The target is a CarD-like transcriptional regulator from an unclassified Clostridium. The site lies mainly in its helical C-terminal region, where helices and a short connecting loop present polar and basic side chains alongside some hydrophobic surface. The binder is an antibody Fv, and numbering runs sequentially along each chain shown.

Target sequence: MFLIGDKVVYPMQGTGIVERIENKLFSGKSKEYTIIKILSNNLEIMIPSDKLSDSNLRKISDNSTLEDILFSLEETSSRNKSITAKERYQINSSKMKSGSLKDSAEVVYDLILMNKEKALNTSEKQLFNIAHKYLVQEVSLIKDISEVEAVDFLNLNLN

Starting Fv sequences: VH: EVKLEESGGGLVQPGGSMKLSCVASGITYGNGYLSWVRQSPEKGLEWVAEINLLTKNGATHYAASVKGRFTISRDDSKSSVYLQMNNLRPEDTGIYYCTTMDLENLKESYWGQGTSLTVSS VL: DIVLTQSPASLAVSLGQRATISCRASESLDIDFYSYLNWFQQRPGQPPKLLIYAASNLASGVPARFSGSGSGTDFSLNIHPMEEDDTAMYFCQQIVHSPFTFGGGTKLEIK

Folding the sequences together gives this model.
Amino acid sequence: MFLIGDKVVYPMQGTGIVERIENKLFSGKSKEYTIIKILSNNLEIMIPSDKLSDSNLRKISDNSTLEDILFSLEETSSRNKSITAKERYQINSSKMKSGSLKDSAEVVYDLILMNKEKALNTSEKQLFNIAHKYLVQEVSLIKDISEVEAVDFLNLNLN
Amino acid sequence: EVKLEESGGGLVQPGGSMKLSCVASGITYGNGYLSWVRQSPEKGLEWVAEINLLTKNGATHYAASVKGRFTISRDDSKSSVYLQMNNLRPEDTGIYYCTTMDLENLKESYWGQGTSLTVSS
Amino acid sequence: DIVLTQSPASLAVSLGQRATISCRASESLDIDFYSYLNWFQQRPGQPPKLLIYAASNLASGVPARFSGSGSGTDFSLNIHPMEEDDTAMYFCQQIVHSPFTFGGGTKLEIK
Repeated sequence: MFLIGDKVVYPMQGTGIVERIENKLFSGKSKEYTIIKILSNNLEIMIPSDKLSDSNLRKISDNSTLEDILFSLEETSSRNKSITAKERYQINSSKMKSGSLKDSAEVVYDLILMNKEKALNTSEKQLFNIAHKYLVQEVSLIKDISEVEAVDFLNLNLN
Repeated sequence: EVKLEESGGGLVQPGGSMKLSCVASGITYGNGYLSWVRQSPEKGLEWVAEINLLTKNGATHYAASVKGRFTISRDDSKSSVYLQMNNLRPEDTGIYYCTTMDLENLKESYWGQGTSLTVSS
Repeated sequence: DIVLTQSPASLAVSLGQRATISCRASESLDIDFYSYLNWFQQRPGQPPKLLIYAASNLASGVPARFSGSGSGTDFSLNIHPMEEDDTAMYFCQQIVHSPFTFGGGTKLEIK
């Protein structure tokens, strides 16, 4: 259940806030819509309120969940050693579609480790850019800190 | 708008050292990597080094011809990226550009005006 | 490293005519229907300026007389009609992976 003022994540768009809930007339029939404002670009996304459970829209995670995810990352990344670079990219790209904090953190951590071994190709750099951006945005909201401070926090926990 | 300004070039003897600076303004999240590219008549345009600006311990990578001699680094408080060049050789002579691109869409490539390095006795 | 071979090395074209420059890559520059091939113009005393990204798309502010085509390993830059301001060096660049390599360049002049 989403309420006005809730901090949310919309997959592939980033962090947002439930700005308002409105009834819209559509062919003479009133239907309730939940309006999400994406914080980075002020884009408004309208979701029929009866379709919210079918969307990947979620509330931001709590701080304890964030810290548990970050603590577990080394174990998860060791499993990627046995797969090809193409398979690894496909897995990471698929993780970004889920919109979960855990998946975003895993993608960022995996790409940091890959980048230590060799330069990322351009598609991997693009994926890193998007994943890191979303992770920084959510950490910033979870901890109520600036994005600069969120980058500093992540540097201590991911490197 | 992204603006890049290189400085620090000049004349240096073989085996010497030089530090180049790139002051970067207007950097957005999409400009997460910054590179040095050099240009000489003999080799044309040659990628030299890159740094990941999105993280504080951002990964660095080097062309084989400069690895072990050049170090790319950053100082965020001065909005600057540096190229420390040691054990310089005559083949390092050229114009050095700092460059970045917009990784979100790849539609933009930003270059400074360049700084000239001459390695000669 | 991906090797880019440009041809010709030098080209003279009359005003109003067509200039064609080719770039051949040592391996495919395509990933998922995107060709990671850029074209740059470099006027004397200036840094390179992006003309074409993704093989065929005009960069911001570039006139429509410039066009790019190709995929895989074979790419072309076209300039039609040739204008006086088009006298410059032209480079292709791959951005598939570092090191981001460049073609050897083509010197284009008015005939």

In the starting design, heavy E50 forms a salt bridge with target K125, while heavy Y33 lies against that lysine and hydrogen-bonds to target N115. CDR-H2 covers target F128, CDR-H3 reaches target T122, Q126 and K133, and the light chain meets the target around N121 and T122.

All structures and outcomes here are computed predictions rather than measurements, and real binding may differ. Each candidate is made from, and compared with, the best design so far, called the baseline.

## Candidate 1

With heavy Y33->Q/N52->L/T55->Q, predicted binding is far weaker. In the baseline, heavy Y33 in CDR-H1 engages target N115 and K125. In CDR-H2, heavy N52 grazes target N115 and F128, and heavy T55 rests on the same phenylalanine. The variant cannot be placed reliably, so its contacts are unknown. Loss of the tyrosine ring is a plausible cause, but the edits are not separated, and none is kept.

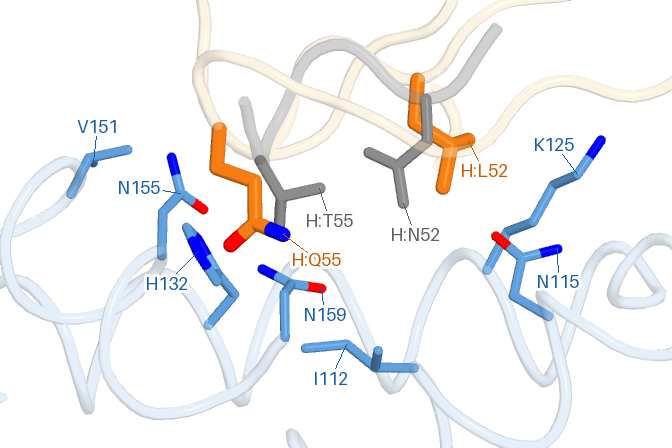
Heavy N52->L/T55->Q laid onto the baseline pose, with old side chains in gray, new ones in orange and target residues, including I112, N115 and H132, in blue. In every panel, a dashed line is a polar contact in that particular model; a bond that most other predictions lack is treated as absent in the text.

## Candidate 2

The combination of heavy L34->M/T55->V and light I31->F ranks better. Valine replaces the hydroxyl of heavy T55 with a methyl group, keeping the contact with target F128 and adding target I112, a sensible match for this nonpolar patch. In CDR-L1, light I31 has no stable contact, whereas the larger phenylalanine reaches target A85, K86, Y89 and N121. Heavy position 34 makes no steady target contact with either side chain.

Nearby hydrogen bonds also shift: the heavy N57 backbone gains one to target N159, and the light V96 backbone loses one to target T122. The added packing probably explains the gain, although no single edit can be credited. All three are carried into the new baseline.

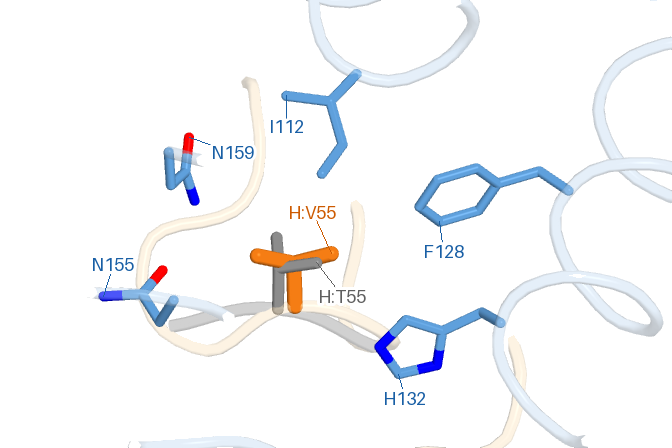
Heavy T55->V, shown with target I112, F128 and H132.

## Candidate 3

Heavy N57->H/E104->N together with light F31->I gives weaker predicted binding. Heavy N57 in CDR-H2 makes backbone hydrogen bonds to target N155 and N159, while histidine only brushes the former. In CDR-H3, the salt bridge from heavy E104 to target K133 gives way to a neutral hydrogen bond with target N129. Restoring light I31 trades the packing around target Y89 for a glancing contact with target S123. Any of these losses could contribute, and the baseline stands.

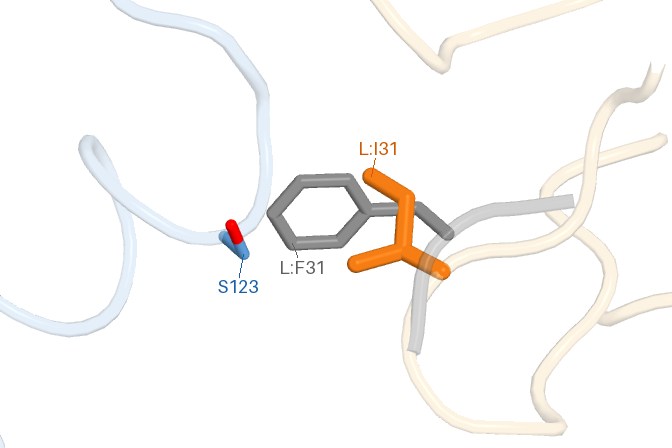
Light F31->I near target S123, with the baseline binder laid onto the new pose.

## Candidate 4

The candidate carrying heavy A59->E/L103->M/L106->M ranks worse and is dropped. Both CDR-H3 methionines retain the contacts of the leucines, across target T122, K125, Q126 and N129. Heavy E59 keeps the alanine's contact with target N115, adds a hydrogen bond to it and reaches target K116. Heavy H61 also gains a bond to target N115, but heavy Y33 loses its own, and heavy N57 loses that to target N159. These exchanges do not clearly explain the result; the greater flexibility of methionine may be a cost.

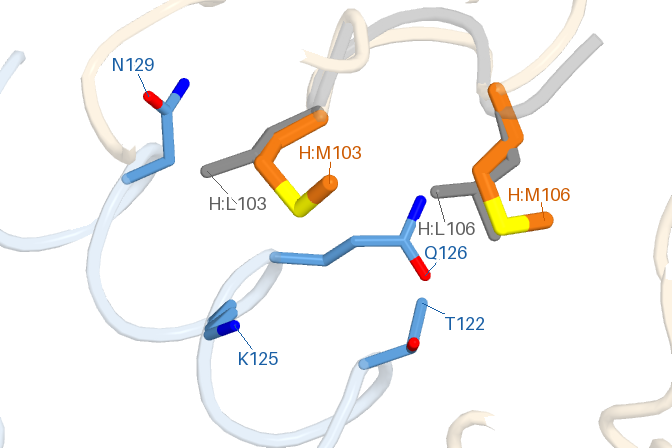
Heavy L103->M/L106->M beside target T122, K125, Q126 and N129.

## Candidate 5

Light F100->W leaves predicted binding about the same. This CDR-L3 phenylalanine sits against target A119, whereas tryptophan only skims target T122 and K125. A new hydrogen bond from light Y36 to target Q126 may offset the lost packing. The larger ring offers no evident advantage, and phenylalanine stays.

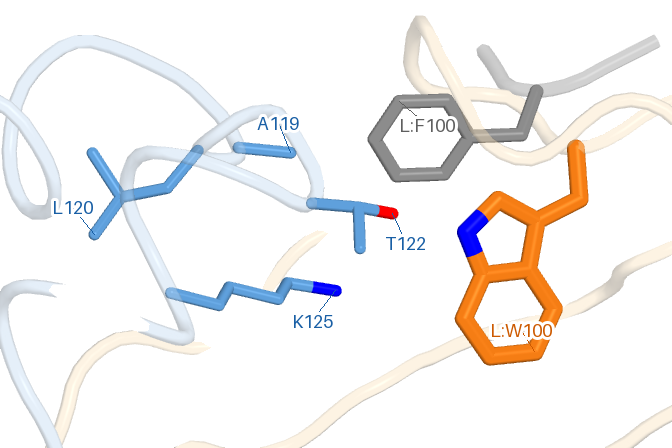
Light F100->W with target A119, L120, T122 and K125.

## Candidate 6

After the single edit heavy E50->Q, the design ranks far worse. Glutamine is close to glutamate in size and shape but lacks its charge, so it cannot maintain the salt bridge from CDR-H2 to target K125. No dependable pose emerges for the variant. So large an effect from so small a change suggests that this charge pair anchors the interface, and heavy E50 is retained.

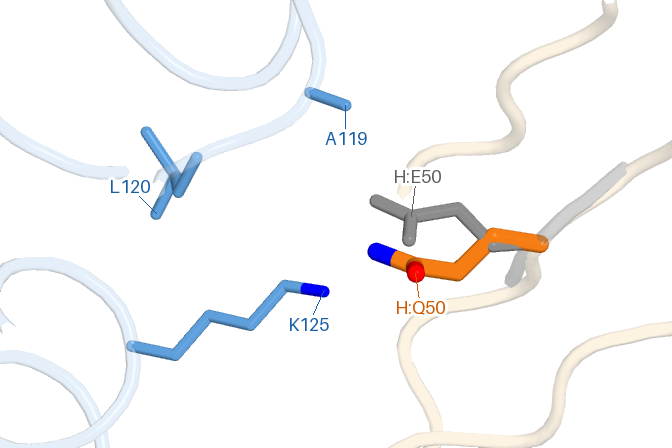
Heavy E50->Q superimposed on the baseline pose, with target A119, L120 and K125.

## Candidate 7

Heavy Y33->R makes predicted binding much weaker. Tyrosine hydrogen-bonds to target N115 and offers a flat surface to both that residue and target K125. With arginine, the binding arrangement is uncertain. The edit removes the ring and would put a positive charge near the target lysine, either of which could disfavor the complex. The baseline keeps its tyrosine.

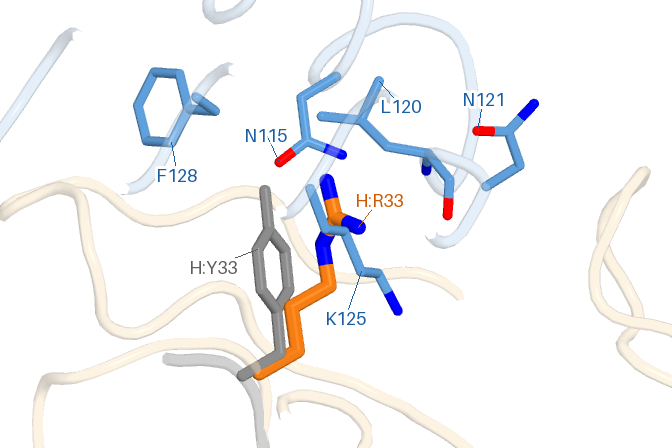
Heavy Y33->R laid onto the baseline pose, near target N115, K125 and F128.

## Candidate 8

With heavy L54->Y/N57->T/A59->Q, all in CDR-H2, the ranking is essentially unchanged. Heavy Y54 preserves the leucine's packing against target F128 and N129, hydrogen-bonds to the latter, and lies against target H132 in place of a backbone hydrogen bond. Heavy Q59 reaches further than alanine, bonding to target N115 and the backbone of target I112.

Against this, heavy T57 loses the backbone bonds to target N155 and N159, heavy Y33 loses its bond to target N115, and heavy V55 leaves target F128. Gains and losses appear to cancel, and the edits are not adopted.

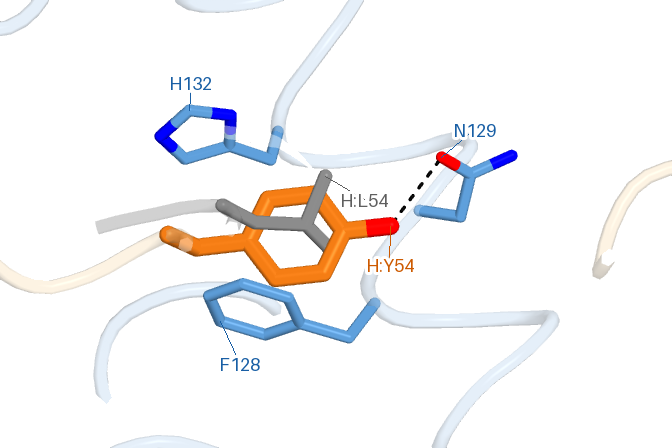
Heavy L54->Y alongside target F128, N129 and H132.

## Candidate 9

Combining heavy N31->D with light Y36->V/F100->Y produces a design that ranks far worse. Heavy position 31 in CDR-H1 only grazes target N129 in either form. Light Y36 in CDR-L1 covers target T122 and S123 and hydrogen-bonds to the serine, while the shorter valine makes no lasting contact. Light Y100 exchanges packing on target A119 for hydrogen bonds to target K125 and the target L120 backbone. Removal of light Y36 is the likeliest cause, though it is not tested alone. The baseline is unchanged.

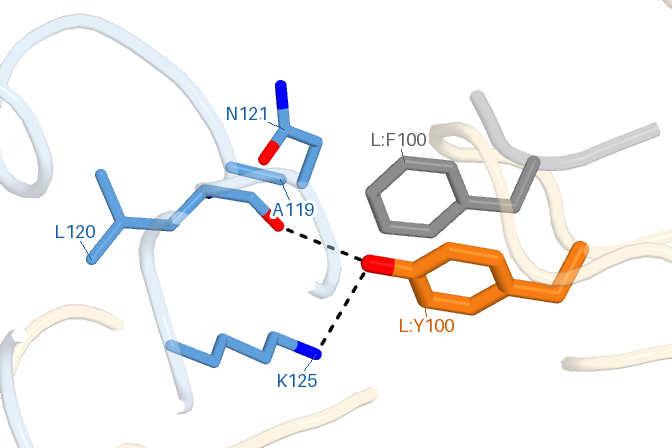
Light F100->Y with target A119, L120, N121 and K125.

## Candidate 10

For heavy L106->F, predicted binding is weaker. Leucine and phenylalanine both contact target T122 and Q126, so the contacts do not account for the difference. A rigid, bulkier ring may fit this spot less well than the branched leucine, which remains in place.

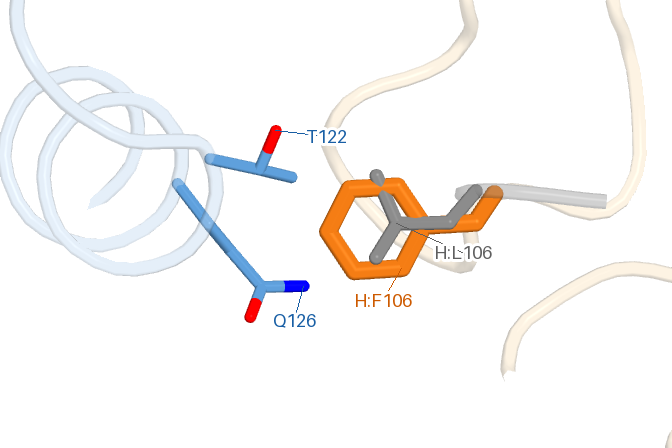
Heavy L106->F next to target T122 and Q126.

## Candidate 11

Heavy N52->L/L54->H/L103->D ranks worse than the baseline. Heavy L52 trades the asparagine's hydrogen bond to target N115 for contact with target F128. Heavy H54 gives up the packing against target F128 and N129 and only brushes target H132 and V151. Heavy D103 keeps the backbone bond to target Q126 but loses the leucine's side-chain contacts with target K125, Q126 and N129.

Although heavy Y29 gains contacts with target N129 and H132, this helix face seems to favor leucine cover; even polar side chains offer carbon atoms for packing. None of the edits is carried forward.

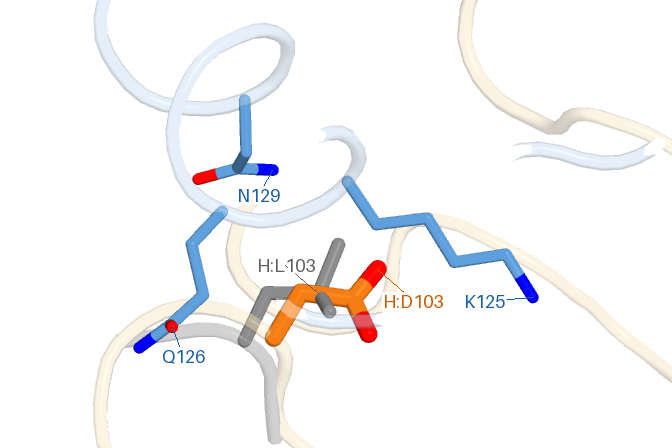
Heavy L103->D with target K125, Q126 and N129.

## Candidate 12

When heavy L103->I is joined by light D32->S/F33->P, predicted binding is far weaker. In the baseline, heavy L103 lies along target K125, Q126 and N129, light D32 touches target Y89, and light F33 has no steady partner. The variant yields no trustworthy pose. Isoleucine branches closer to the backbone, serine shortens the reach, and proline could reshape CDR-L1, but these possibilities cannot be distinguished. The edits are discarded.

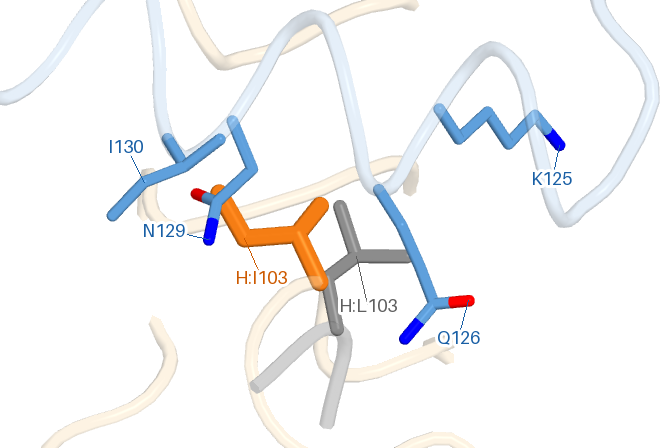
Heavy L103->I overlaid on the baseline pose, with target K125, Q126, N129 and I130.

## Candidate 13

Heavy Y33->Q with light D32->Q/F33->L ranks much worse and is set aside. The edits alter the residues that meet target N115 and K125 on the heavy side and target Y89 on the light side, and the new contacts cannot be assigned with confidence. Candidates 1 and 7 also replace heavy Y33 and fare similarly, which points to the tyrosine without clearing the CDR-L1 edits.

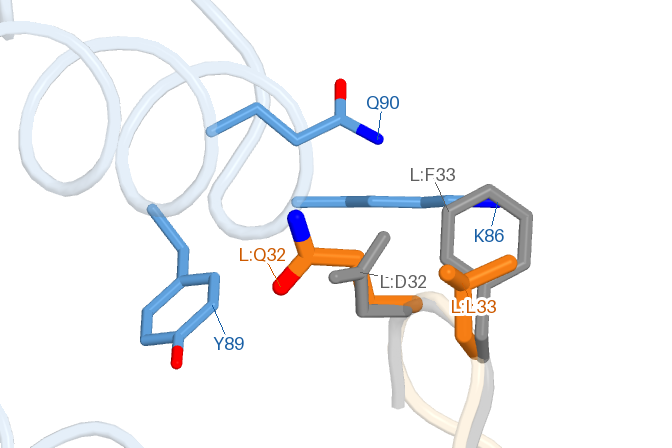
Light D32->Q/F33->L placed on the baseline pose, near target K86, Y89 and Q90.

## Candidate 14

With heavy L54->I/L106->F and light Y36->R, predicted binding is much weaker. The original residues cover target F128 and N129, T122 and Q126, and T122 and S123, respectively, and the variant has no reliable placement. Heavy L106->F is already unfavorable alone, but the larger drop suggests a further cost from the other edits. As in candidate 9, replacing light Y36 is a reasonable suspect. The baseline holds.

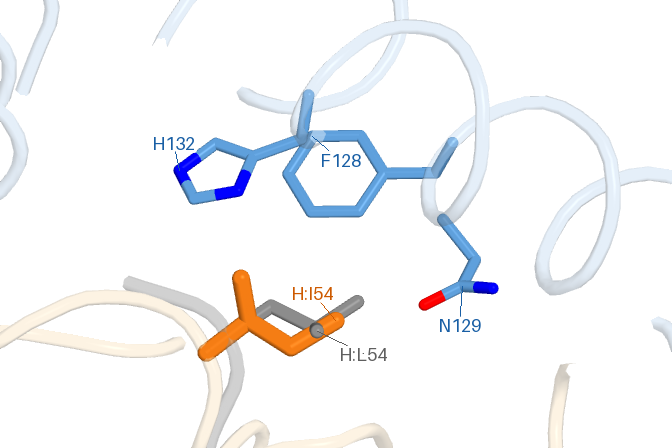
Heavy L54->I laid onto the baseline pose, with target F128, N129 and H132.

## Candidate 15

On its own, heavy L106->H ranks far worse. Histidine keeps none of the leucine's stable contact with target T122 and Q126. The disturbance also spreads: although heavy E104 now touches target Q126, heavy L103 loses its backbone bond to that residue and its packing against target K125, and heavy Y33 loses its bond to target N115. A polar ring appears to unseat CDR-H3, and leucine is kept.

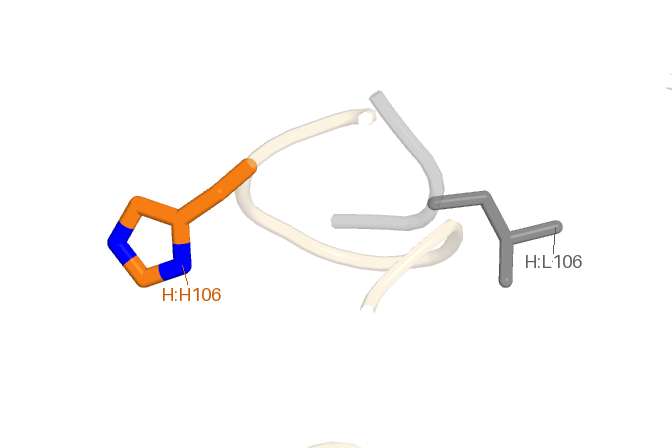
Heavy L106->H, with the baseline binder laid onto the new pose and no target residue close enough to be drawn.

## Candidate 16

Light I95->P makes predicted binding stronger. Isoleucine at this CDR-L3 position rests against target T122; proline keeps that contact and adds a hydrogen bond between the two backbones. Proline has no amide hydrogen to donate, so its ring presumably holds the loop with the carbonyl positioned to accept the bond. Heavy N57 loses its backbone bond to target N159, apparently at a tolerable cost. The edit is adopted.

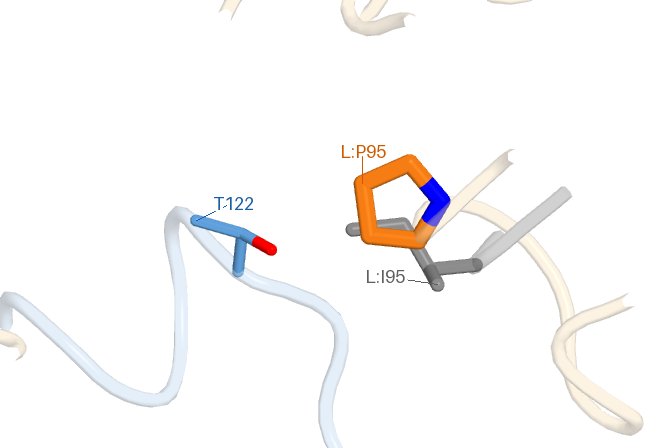
Light I95->P beside target T122.

## Final design

Candidate 16 is the best design overall. It carries heavy L34->M/T55->V and light I31->F/I95->P, ranks far better than the starting design, and has a confidently predicted interface.

Final Fv sequences: VH: EVKLEESGGGLVQPGGSMKLSCVASGITYGNGYMSWVRQSPEKGLEWVAEINLLVKNGATHYAASVKGRFTISRDDSKSSVYLQMNNLRPEDTGIYYCTTMDLENLKESYWGQGTSLTVSS VL: DIVLTQSPASLAVSLGQRATISCRASESLDFDFYSYLNWFQQRPGQPPKLLIYAASNLASGVPARFSGSGSGTDFSLNIHPMEEDDTAMYFCQQPVHSPFTFGGGTKLEIK

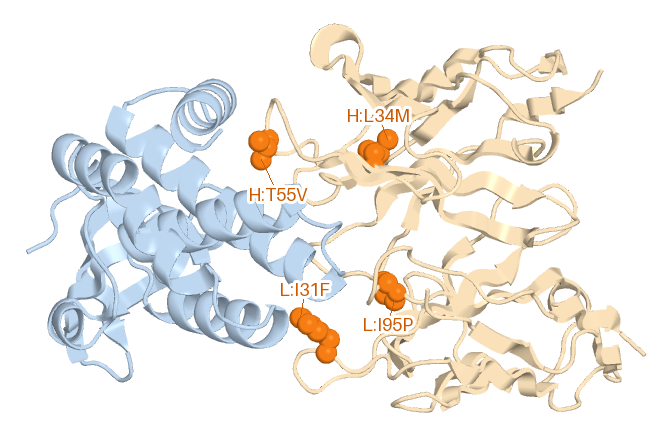
The whole final complex, with the target in pale blue, the binder in pale orange and side chains that differ from the start as orange spheres.

## What the target favors

The predictions favor a negative charge at heavy 50 to pair with target K125, and a tyrosine at heavy 33 to lie against that lysine and bond to target N115. They also favor leucine at heavy 106, against target T122 and Q126, and proline at light 95, at the backbone of target T122. Each of these preferences is supported by a single-edit comparison.

Combined edits give more tentative support to leucines at heavy 54 and 103 along the helix bearing target N129, valine at heavy 55, tyrosine at light 36 by target S123, and phenylalanine at light 31 reaching target K86 and Y89. In the final model, heavy E104 also pairs with target K133, light D32 bonds to target Y89 and S123, and framework residue heavy H61 bonds to the target backbone at N115 and K118.

The predictions argue against neutralizing heavy E50, replacing heavy Y33 with arginine, or putting a ring, especially a polar one, at heavy 106. Replacing light Y36 also looks risky. Extra hydrogen bonds bring no predicted benefit in the candidates that give up established packing along the target helix to gain them.